The binder covers a surface of the Pseudomonadota enzyme 1,6-anhydro-N-acetylmuramyl-L-alanine amidase AmpD that is built mostly from loops and short helices. Leucines and aromatic rings line one side, and a loop carrying an arginine and a lysine borders the other. Every structure and effect on binding described here is a computed estimate, and none has been measured.

Target sequence: MSRFVVASLDAEGFWPLAKQIDSPNQDERPSGTLIDLVVVHSISLPPGVFGGPQVQQLFTNCLHPDEHPYFAQLAHLKVSAHFFINRNGAVTQFVSTYRRAWHAGVSCLKTVESSRERCNDFSIGIELEGTDSSTFSDLQYEAIASLAQVLHRAHPIAYWRAHSEIAPGRKTDPGPYFDWDRLLREAQIPGQMRP

Starting binder, a 79-residue minibinder: QEQSQSSSEDSESMQELYQRLMRMLGNGGGDSNSEEISELFQELLKEARENGDDWFLMDLIQQYFEFREEQAERARQQQ

Co-folded model of the target and the binder:
Amino acid sequence: MSRFVVASLDAEGFWPLAKQIDSPNQDERPSGTLIDLVVVHSISLPPGVFGGPQVQQLFTNCLHPDEHPYFAQLAHLKVSAHFFINRNGAVTQFVSTYRRAWHAGVSCLKTVESSRERCNDFSIGIELEGTDSSTFSDLQYEAIASLAQVLHRAHPIAYWRAHSEIAPGRKTDPGPYFDWDRLLREAQIPGQMRP
Amino acid sequence: QEQSQSSSEDSESMQELYQRLMRMLGNGGGDSNSEEISELFQELLKEARENGDDWFLMDLIQQYFEFREEQAERARQQQ
């Protein structure tokens, strides 16, 4: 491969370079909402285990509760994200970027000028396969940097935050081993989007 | 799904309970603390479900499962 090529989102908010799997865990954003926040998460399911189908199954309400006592306890949760990036940098999309995915939980975006609750309403959620205690792969950084450029072309993104920053004291992801400086540099994201 | 930020005026808030739990787990939740840790988990799970805080609830479920696995492993190693 001699160079990297990044396709844009289509008119309906889907990325042609991502595997498309429709999640039922979505709804309409409030009318007139500008999509100006990207939230970065990490997830592994079972905890600390990579490569299985379980995150996709969680986001589509298809977890097998009899495979693990832990999954039986999760069976009633209705959660999703817009994108999931596995350890190999493969991107799956579950929700159009124009629709609300259910990724942020109880949350608030605090800036110098404002305090905005219910971050699901105005954000795009990206889940990286990972843990709070481990680094992320080079292929994951390449994928999220490409996706970031795609999102900036399609939406008026003004803020990038960790889940831990919009839900402090309750959420810890993506953890201290996510290299924000690397993301900002490789995606050419202005530093003021993360003060 | 609707977000609610609340605290109890007369009792330890859910955030305070969670911070206490995390301190107890970080101090190496030993056998002598395991009943208190289990009770904290159960109280937090109940409150997270009542508040509809699905992502926090998911984290609590994962942490409780990991705690139970650690207890089981310690029991196997104490022979």
């Amino acid at each position: 491969m001699s160079r990297f090529v990044v396709a844009s989102l289509d008119a309906e908010g889907f990325w042609p370079l991502a595997k498309q799997i429709d999640s039922p865990n979505q709804d309409e954003r409030p009318s007139g909402t500008l999509i100006d926040l990207v939230v970065v998460h990490s997830i592994s399911l079972p905890p600390g285990v990579f490569g299985g189908p379980q995150v996709q199954q969680l986001f589509t309400n298809c977890l097998h509760p009899d495979e693990h006592p832990y999954f039986a306890q999760l069976a009633h949760l209705k959660v999703s994200a817009h994108f999931f990036i596995n350890r190999n940098g493969a991107v799956t999309q579950f929700v159009s970027t124009y629709r609300r995915a259910w990724h942020a939980g109880v949350s608030c975006l605090k800036t110098v000028e404002s305090s905005r609750e219910r971050c699901n309403d105005f954000s795009i959620g990206i889940e990286l396969e990972g843990t709070d205690s481990s680094t992320f792969s080079d292929l994951q950084y390449e994928a999220i940097a490409s996706l970031a450029q795609v999102l900036h072309r399609a939406h008026p993104i003004a803020y990038w935050r960790a889940h831990s920053e919009i839900a402090p004291g309750r959420k810890t992801d993506p953890g201290p081993y996510f290299d924000w400086d690397r993301l900002l540099r490789e995606a050419q994201i202005p530093g003021q989007m993360r003060p | 799904q609707e977000q609610s930020q609340s605290s109890s005026e007369d009792s330890e808030s859910m955030q305070e309970l969670y911070q206490r739990l995390m301190r107890m787990l970080g101090n190496g939740g030993g056998d002598s603390n395991s009943e208190e840790i289990s009770e904290l988990f159960q109280e937090l799970l109940k409150e997270a479900r009542e508040n509809g805080d699905d992502w926090f609830l998911m984290d609590l479920i994962q942490q409780y499962f990991e705690f139970r696995e650690e207890q089981a492993e310690r029991a196997r190693q104490q022979q």

Most of the binder's modelled contacts come from its third helix. Each candidate is made from, and compared with, the best design so far, called the template.

## Candidate 1: positions 3 and 55

With glutamate in place of Gln3 and serine in place of Trp55, predicted binding is weaker. In the template, Gln3 lies in the N-terminal loop and makes no lasting contact. Trp55, on the third helix, packs against the target's Ile43, Phe59, Val79, His103 and His163 and hydrogen-bonds to the backbone of Trp102 and His103. The candidate cannot be placed reliably on the target, plausibly because a small, polar serine offers this site too little nonpolar surface.

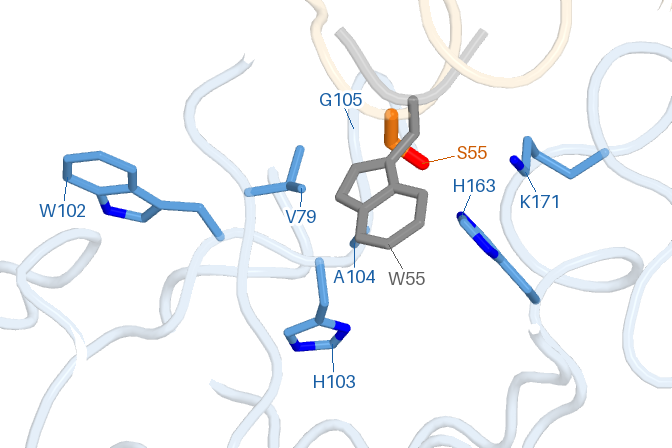
Serine in place of Trp55 near the target's Val79, Trp102 and His103, with the old side chain gray, the new one orange and target residues blue. In every panel, a dashed line is a polar contact in that particular model; the discussion ignores those that don't recur across predictions.

## Candidate 2: positions 3, 54, 61 and 66

Leucine in place of Gln3, tyrosine in place of Asp54, glutamine in place of Ile61 and tyrosine in place of Glu66 are together predicted to diminish binding. Along the template's third helix, Asp54 rests on the target's Leu77, Ile61 meets Tyr70, Gln73 and Leu74, and Glu66 grazes Pro47. The new pose is uncertain. A polar amide at 61 may suit that largely hydrophobic patch poorly, though any of the replacements could contribute.

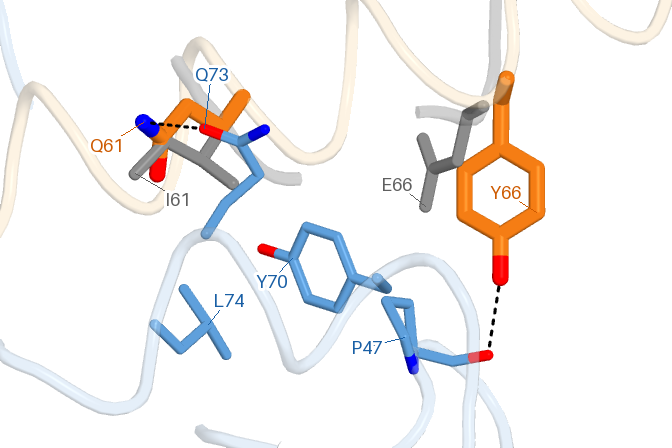
Glutamine in place of Ile61 and tyrosine in place of Glu66, with the target's Pro47, Tyr70, Gln73 and Leu74.

## Candidate 3: positions 56 and 59

Aspartate in place of Phe56 and glycine in place of Asp59 leave predicted binding much weaker. Both positions are on the third helix, where Phe56 lies against the target's Arg170 and Asp59 forms a salt bridge with Lys171. No dependable pose emerges. The likely cost is losing both the ring and the bridge, and glycine may also loosen the helix.

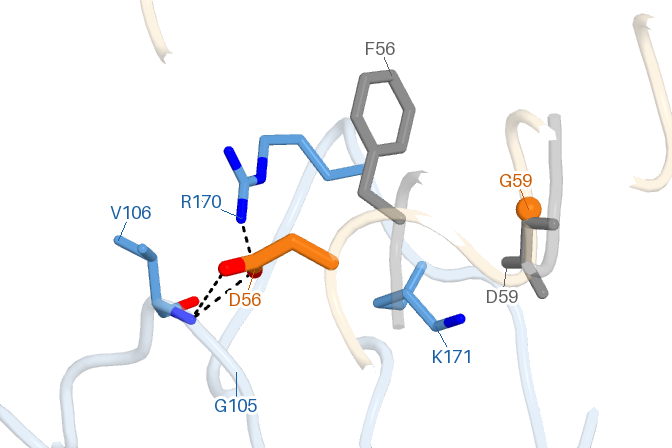
Aspartate in place of Phe56 and glycine in place of Asp59, with the target's Arg170 and Lys171.

## Candidate 4: positions 56, 59, 62 and 66

This candidate has tyrosine in place of Phe56, glutamate in place of Asp59, tyrosine in place of Gln62 and aspartate in place of Glu66, and its predicted binding is weaker. Its placement is unresolved. Most of these replacements are conservative, but Gln62, which fits against the target's Pro47 and Tyr70, becomes a bulky ring. Crowding there could be responsible, as could a longer acid misaligned with the target's Lys171.

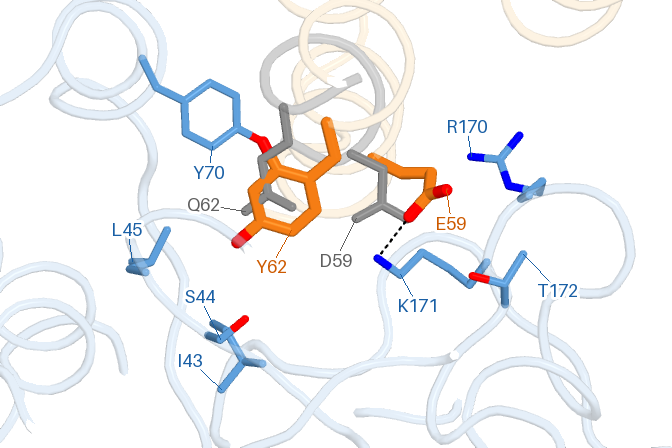
Tyrosine in place of Gln62 and glutamate in place of Asp59, with the target's Tyr70, Arg170 and Lys171.

## Candidate 5: positions 1 and 56

Leucine in place of Gln1, paired with aspartate in place of Phe56, is predicted to diminish binding. The terminal Gln1 has no stable contact to lose, which points to position 56, although the candidate's pose is unclear. An acid might seem a natural partner for the target's Arg170, but it apparently cannot substitute for a ring's packing. The steeper decline in candidate 3 suggests that Asp59 matters too.

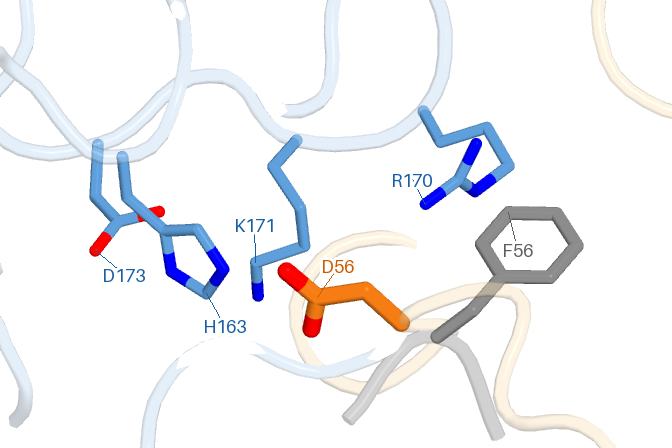
Aspartate in place of Phe56, overlaid on the template's pose near the target's Arg170 and Lys171.

## Candidate 6: positions 4, 57, 61 and 65

Arginine in place of Ser4, methionine in place of Leu57, valine in place of Ile61 and methionine in place of Phe65 give weaker predicted binding. Ser4 is a loop residue with no regular partner. The others form a nonpolar stripe on the third helix, covering the target's Tyr70, Gln73, Leu74 and Leu77. Shorter or more flexible side chains may cover it less well, but there is no trustworthy pose to check.

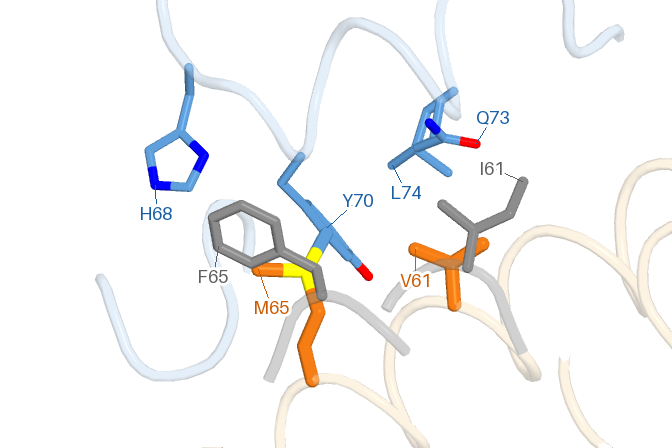
Valine in place of Ile61 and methionine in place of Phe65, with the target's Tyr70, Gln73 and Leu74.

## Candidate 7: positions 3 and 56

With aspartate in place of Gln3 and leucine in place of Phe56, predicted binding is weaker. The model settles on no clear arrangement. Since Gln3 has no consistent partner, position 56 is the likelier cause. Leucine is hydrophobic, but lacks the flat face that phenylalanine can lay against the target's Arg170.

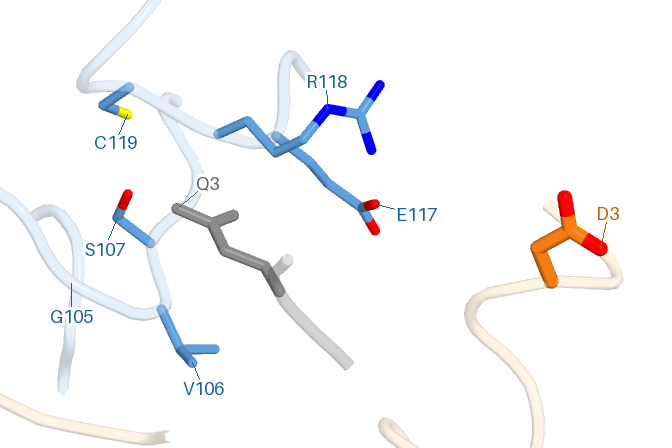
Aspartate in place of Gln3, overlaid on the template's pose near the target's Ser107, Glu117 and Arg118.

## Candidate 8: positions 5, 53, 56 and 65

Glutamate in place of Gln5, asparagine in place of Asp53, leucine in place of Phe56 and methionine in place of Phe65 are predicted to diminish binding sharply. Gln5 has no settled contact. Asp53, in the loop before the third helix, touches the target's Val106 and forms a salt bridge with Arg170. The pose is indeterminate, but neutralizing that charge while removing the rings that meet the target's Arg170 and Tyr70 could explain a larger loss than in candidate 7.

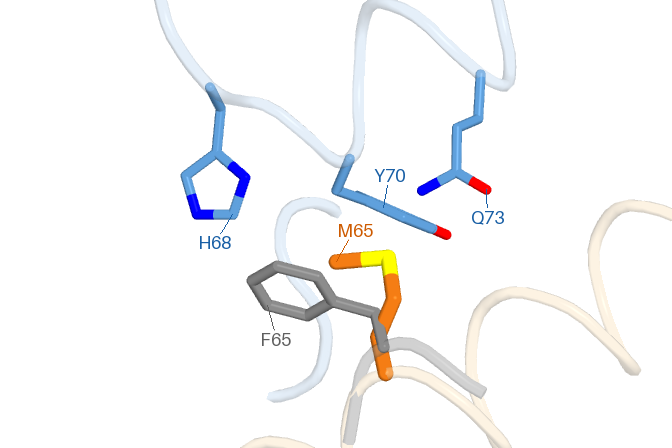
Methionine in place of Phe65, overlaid on the template's pose beside the target's His68, Tyr70 and Gln73.

## Candidate 9: positions 1, 54, 55 and 56

Threonine in place of Gln1, leucine in place of Asp54, tyrosine in place of Trp55 and tryptophan in place of Phe56 make predicted binding far weaker. The start of the third helix, which spans the target's Leu77, His103 and Arg170 in the template, is reshaped all at once, and no convincing pose results. Keeping rings at 55 and 56 is not enough here, perhaps because their shapes fit poorly.

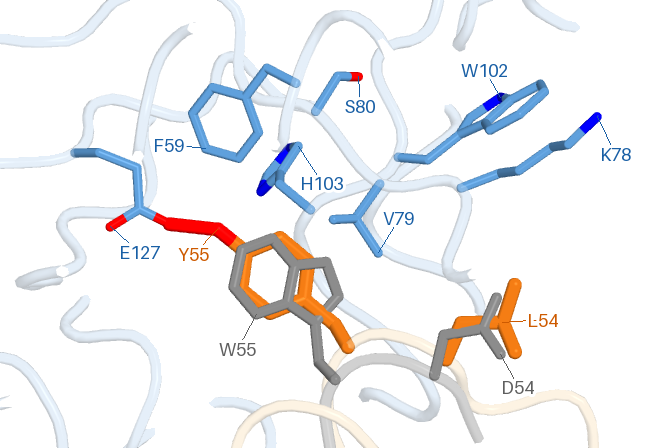
Tyrosine in place of Trp55 and leucine in place of Asp54, with the target's Lys78, Val79, Trp102 and His103.

## Candidate 10: positions 61 and 63

With tyrosine in place of Ile61 and arginine in place of Gln63, predicted binding is stronger. Tyr61 meets the same target residues as isoleucine, Tyr70, Gln73 and Leu74, presumably with a broader face. Farther along the third helix, Gln63 has no firm contact, whereas the longer Arg63 reaches the target's Thr172 with a hydrogen bond. Either could supply the gain, and both enter the template.

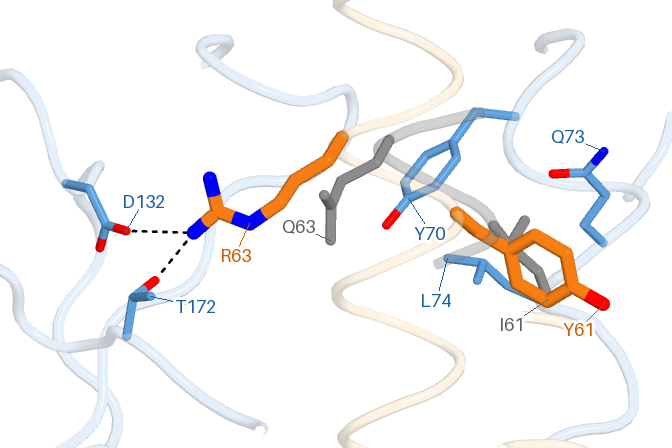
Tyrosine in place of Ile61 and arginine in place of Gln63, with the target's Tyr70, Leu74, Asp132 and Thr172.

## Candidate 11: positions 18 and 53

Histidine in place of Tyr18 and phenylalanine in place of Asp53 are predicted to diminish binding greatly. In the template, Tyr18 reaches from the first helix to the target's Gly169 and Arg170, and Asp53 pairs with that same arginine. The candidate has no well-defined pose, possibly because a smaller ring and a lost charge undermine the hold on Arg170 together.

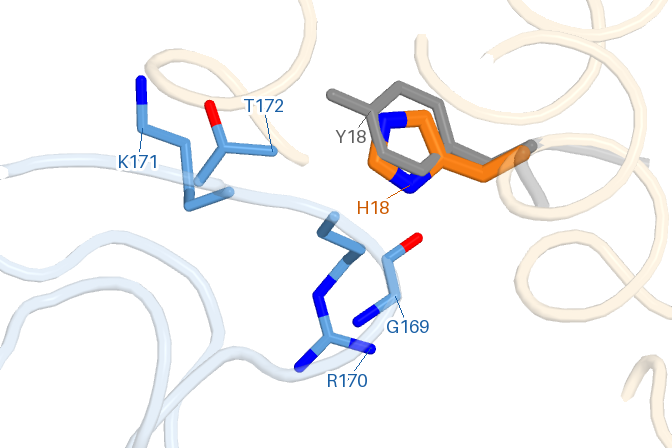
Histidine in place of Tyr18, overlaid on the template's pose by the target's Gly169 and Arg170.

## Candidate 12: positions 53 and 58

Threonine in place of Asp53 and alanine in place of Met58 yield much weaker predicted binding. From the third helix, the binder's Met58 nestles among the target's Ile43, Leu45, Leu58, Leu74 and Leu77. Alanine is probably too short to fill that hydrophobic pocket, and threonine cannot form the salt bridge with the target's Arg170. The pose is too uncertain to confirm either explanation.

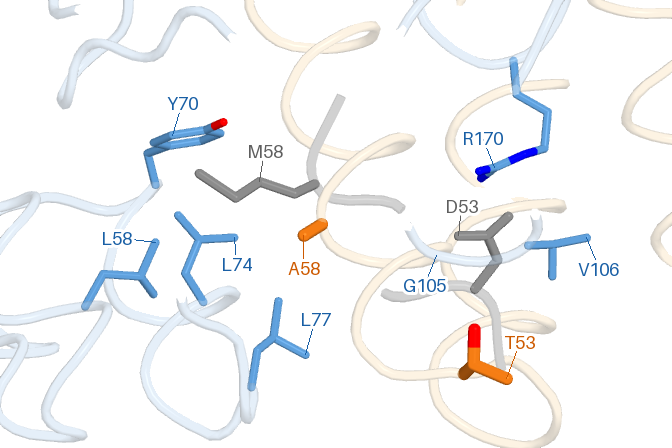
Alanine in place of Met58 and threonine in place of Asp53, with the target's Leu58, Leu74, Leu77 and Arg170.

## Candidate 13: positions 53 and 59

With serine in place of Asp53 and arginine in place of Asp59, predicted binding is far weaker. The acids that pair with the target's Arg170 and Lys171 are both gone, and the binder finds no definite position. A positive charge facing that basic loop probably adds repulsion.

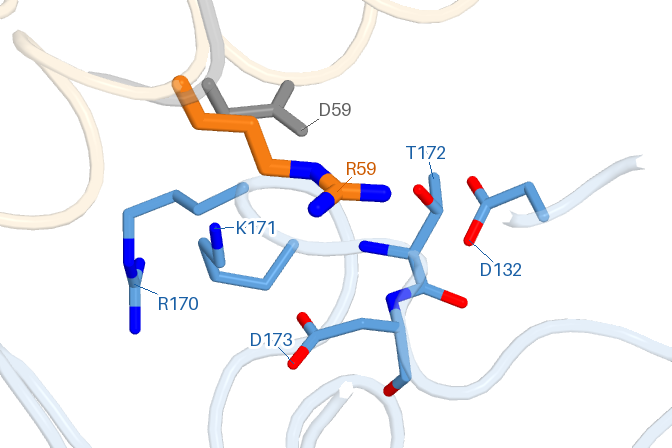
Arginine in place of Asp59, overlaid on the template's pose near the target's Asp132, Arg170 and Lys171.

## Candidate 14: positions 2 and 64

Tyrosine in place of Glu2 and arginine in place of Tyr64 are predicted to boost binding. Position 2, in the terminal loop, makes no persistent contact before or after. Tyr64 on the third helix has none either, but Arg64 hydrogen-bonds to the target's Gln73. This long, flexible donor is the more plausible source of the gain, and both replacements are carried forward.

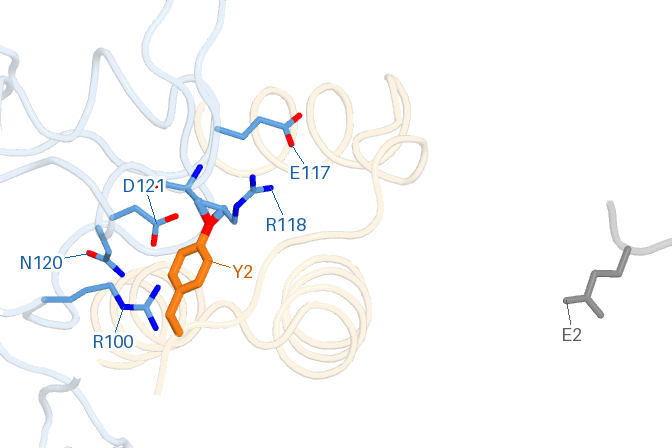
Tyrosine in place of Glu2, with the earlier binder overlaid on the new pose, near the target's Glu117, Arg118 and Asn120.

## Candidate 15: positions 54 and 66

Histidine in place of Asp54 and valine in place of Glu66 make predicted binding stronger. His54 keeps the contact with the target's Leu77, adds packing against Lys78 and hydrogen-bonds to that lysine's backbone. Val66, like the glutamate, only brushes the target's Pro47. The contacts suggest that histidine, a ring able to hydrogen-bond, contributes more. This candidate becomes the template.

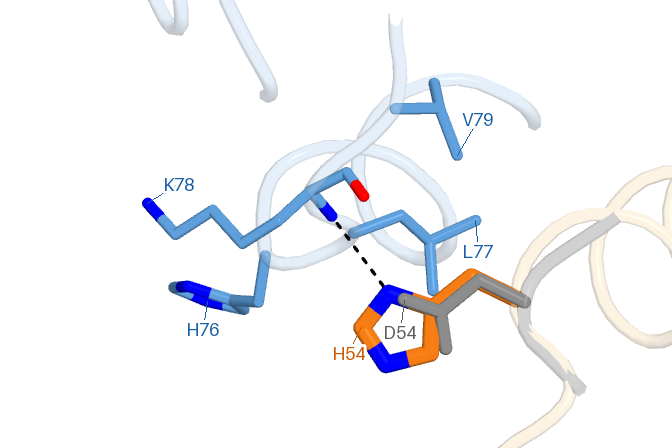
Histidine in place of Asp54, with the target's His76, Leu77, Lys78 and Val79.

## Candidate 16: positions 11 and 19

With leucine in place of Ser11 and glycine in place of Gln19, predicted binding is essentially unchanged. Loop position 11 goes from no regular contact to a glancing one with the target's Arg170, and position 19 on the first helix remains unengaged. So slight a touch appears to add little, and neither replacement is kept.

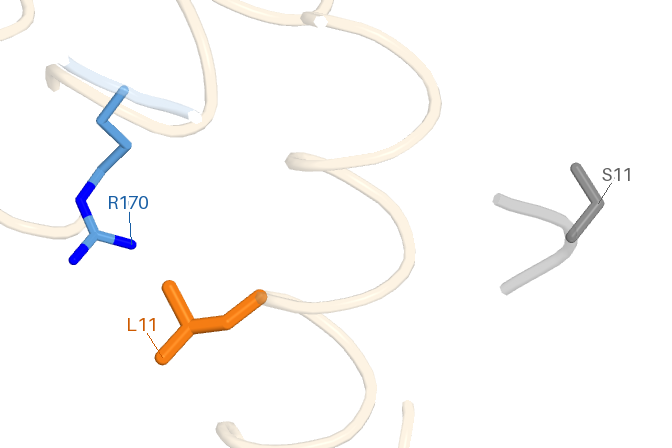
Leucine in place of Ser11, with the earlier binder overlaid on the new pose, near the target's Arg170.

## Candidate 17: positions 3, 19, 55 and 58

Asparagine in place of Gln3, threonine in place of Gln19, valine in place of Trp55 and leucine in place of Met58 are predicted to boost binding. Positions 3 and 19 still have no lasting partners. Val55 gives up tryptophan's backbone hydrogen bonds and its reach to the target's Ile43, Phe59, Val79 and His163, keeping His103 and Gly105 and adding Ala104 and Lys171. The binder's Leu58 loses the target's Ile43 but retains Leu58, Leu74 and Leu77.

Elsewhere, the binder's Tyr18 trades contact with Thr172 for a hydrogen bond to the Arg170 backbone, Tyr61 reaches Leu77, and Gln62 gains a backbone hydrogen bond with Tyr70. Valine, unlike serine, stays nonpolar, and its small size may let the helix settle differently, although no replacement is isolated. All four are kept.

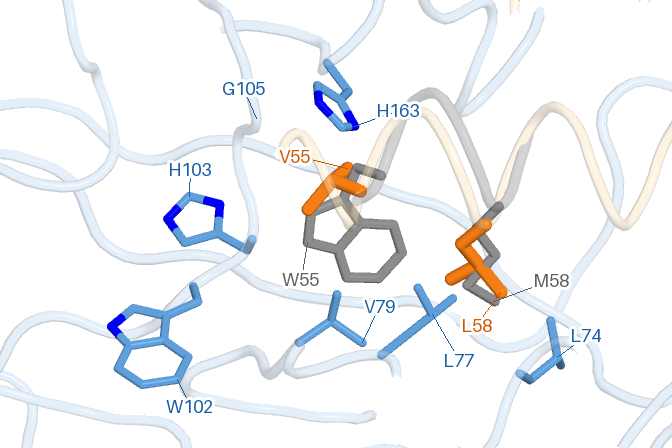
Valine in place of Trp55 and leucine in place of Met58, with the target's Leu74, Leu77, His103 and Gly105.

## The resulting design

Candidate 17 is the best overall, with a confidently modelled interface and much stronger predicted binding than the starting binder.

Final sequence: QYNSQSSSEDSESMQELYTRLMRMLGNGGGDSNSEEISELFQELLKEARENGDHVFLLDLYQRRFVFREEQAERARQQQ

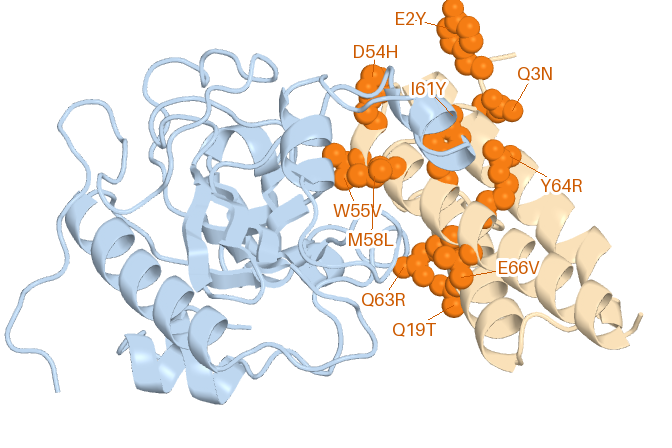
The whole final complex, with the target pale blue, the binder pale orange and side chains that differ from the start as orange spheres.

## What the predictions favor

At the target's Arg170 and Lys171, the predictions favor aspartates at binder positions 53 and 59, with Tyr18 and Phe56 packed against the arginine. Across the target's Leu58, Tyr70, Leu74 and Leu77, they favor leucines at binder positions 57 and 58 and aromatic rings at 61 and 65, with Gln62 beside Pro47 and Tyr70. Position 55 accommodates a compact, nonpolar valine against the target's His103.

Around the edges, the favored design has histidine at 54 for the target's Lys78 backbone and arginine at 63, which ends up bonding to both Asp132 and Thr172. Arginine at 64 also accompanies a predicted gain, but its bond to the target's Gln73 is absent from the final model.

The predictions argue against removing either aspartate, replacing Phe56, or using serine at 55, alanine at 58, or glutamine or valine at 61. Each of these comes with other replacements, so their individual costs remain inferences. The binder's N-terminal residues make no lasting contacts and give little guidance.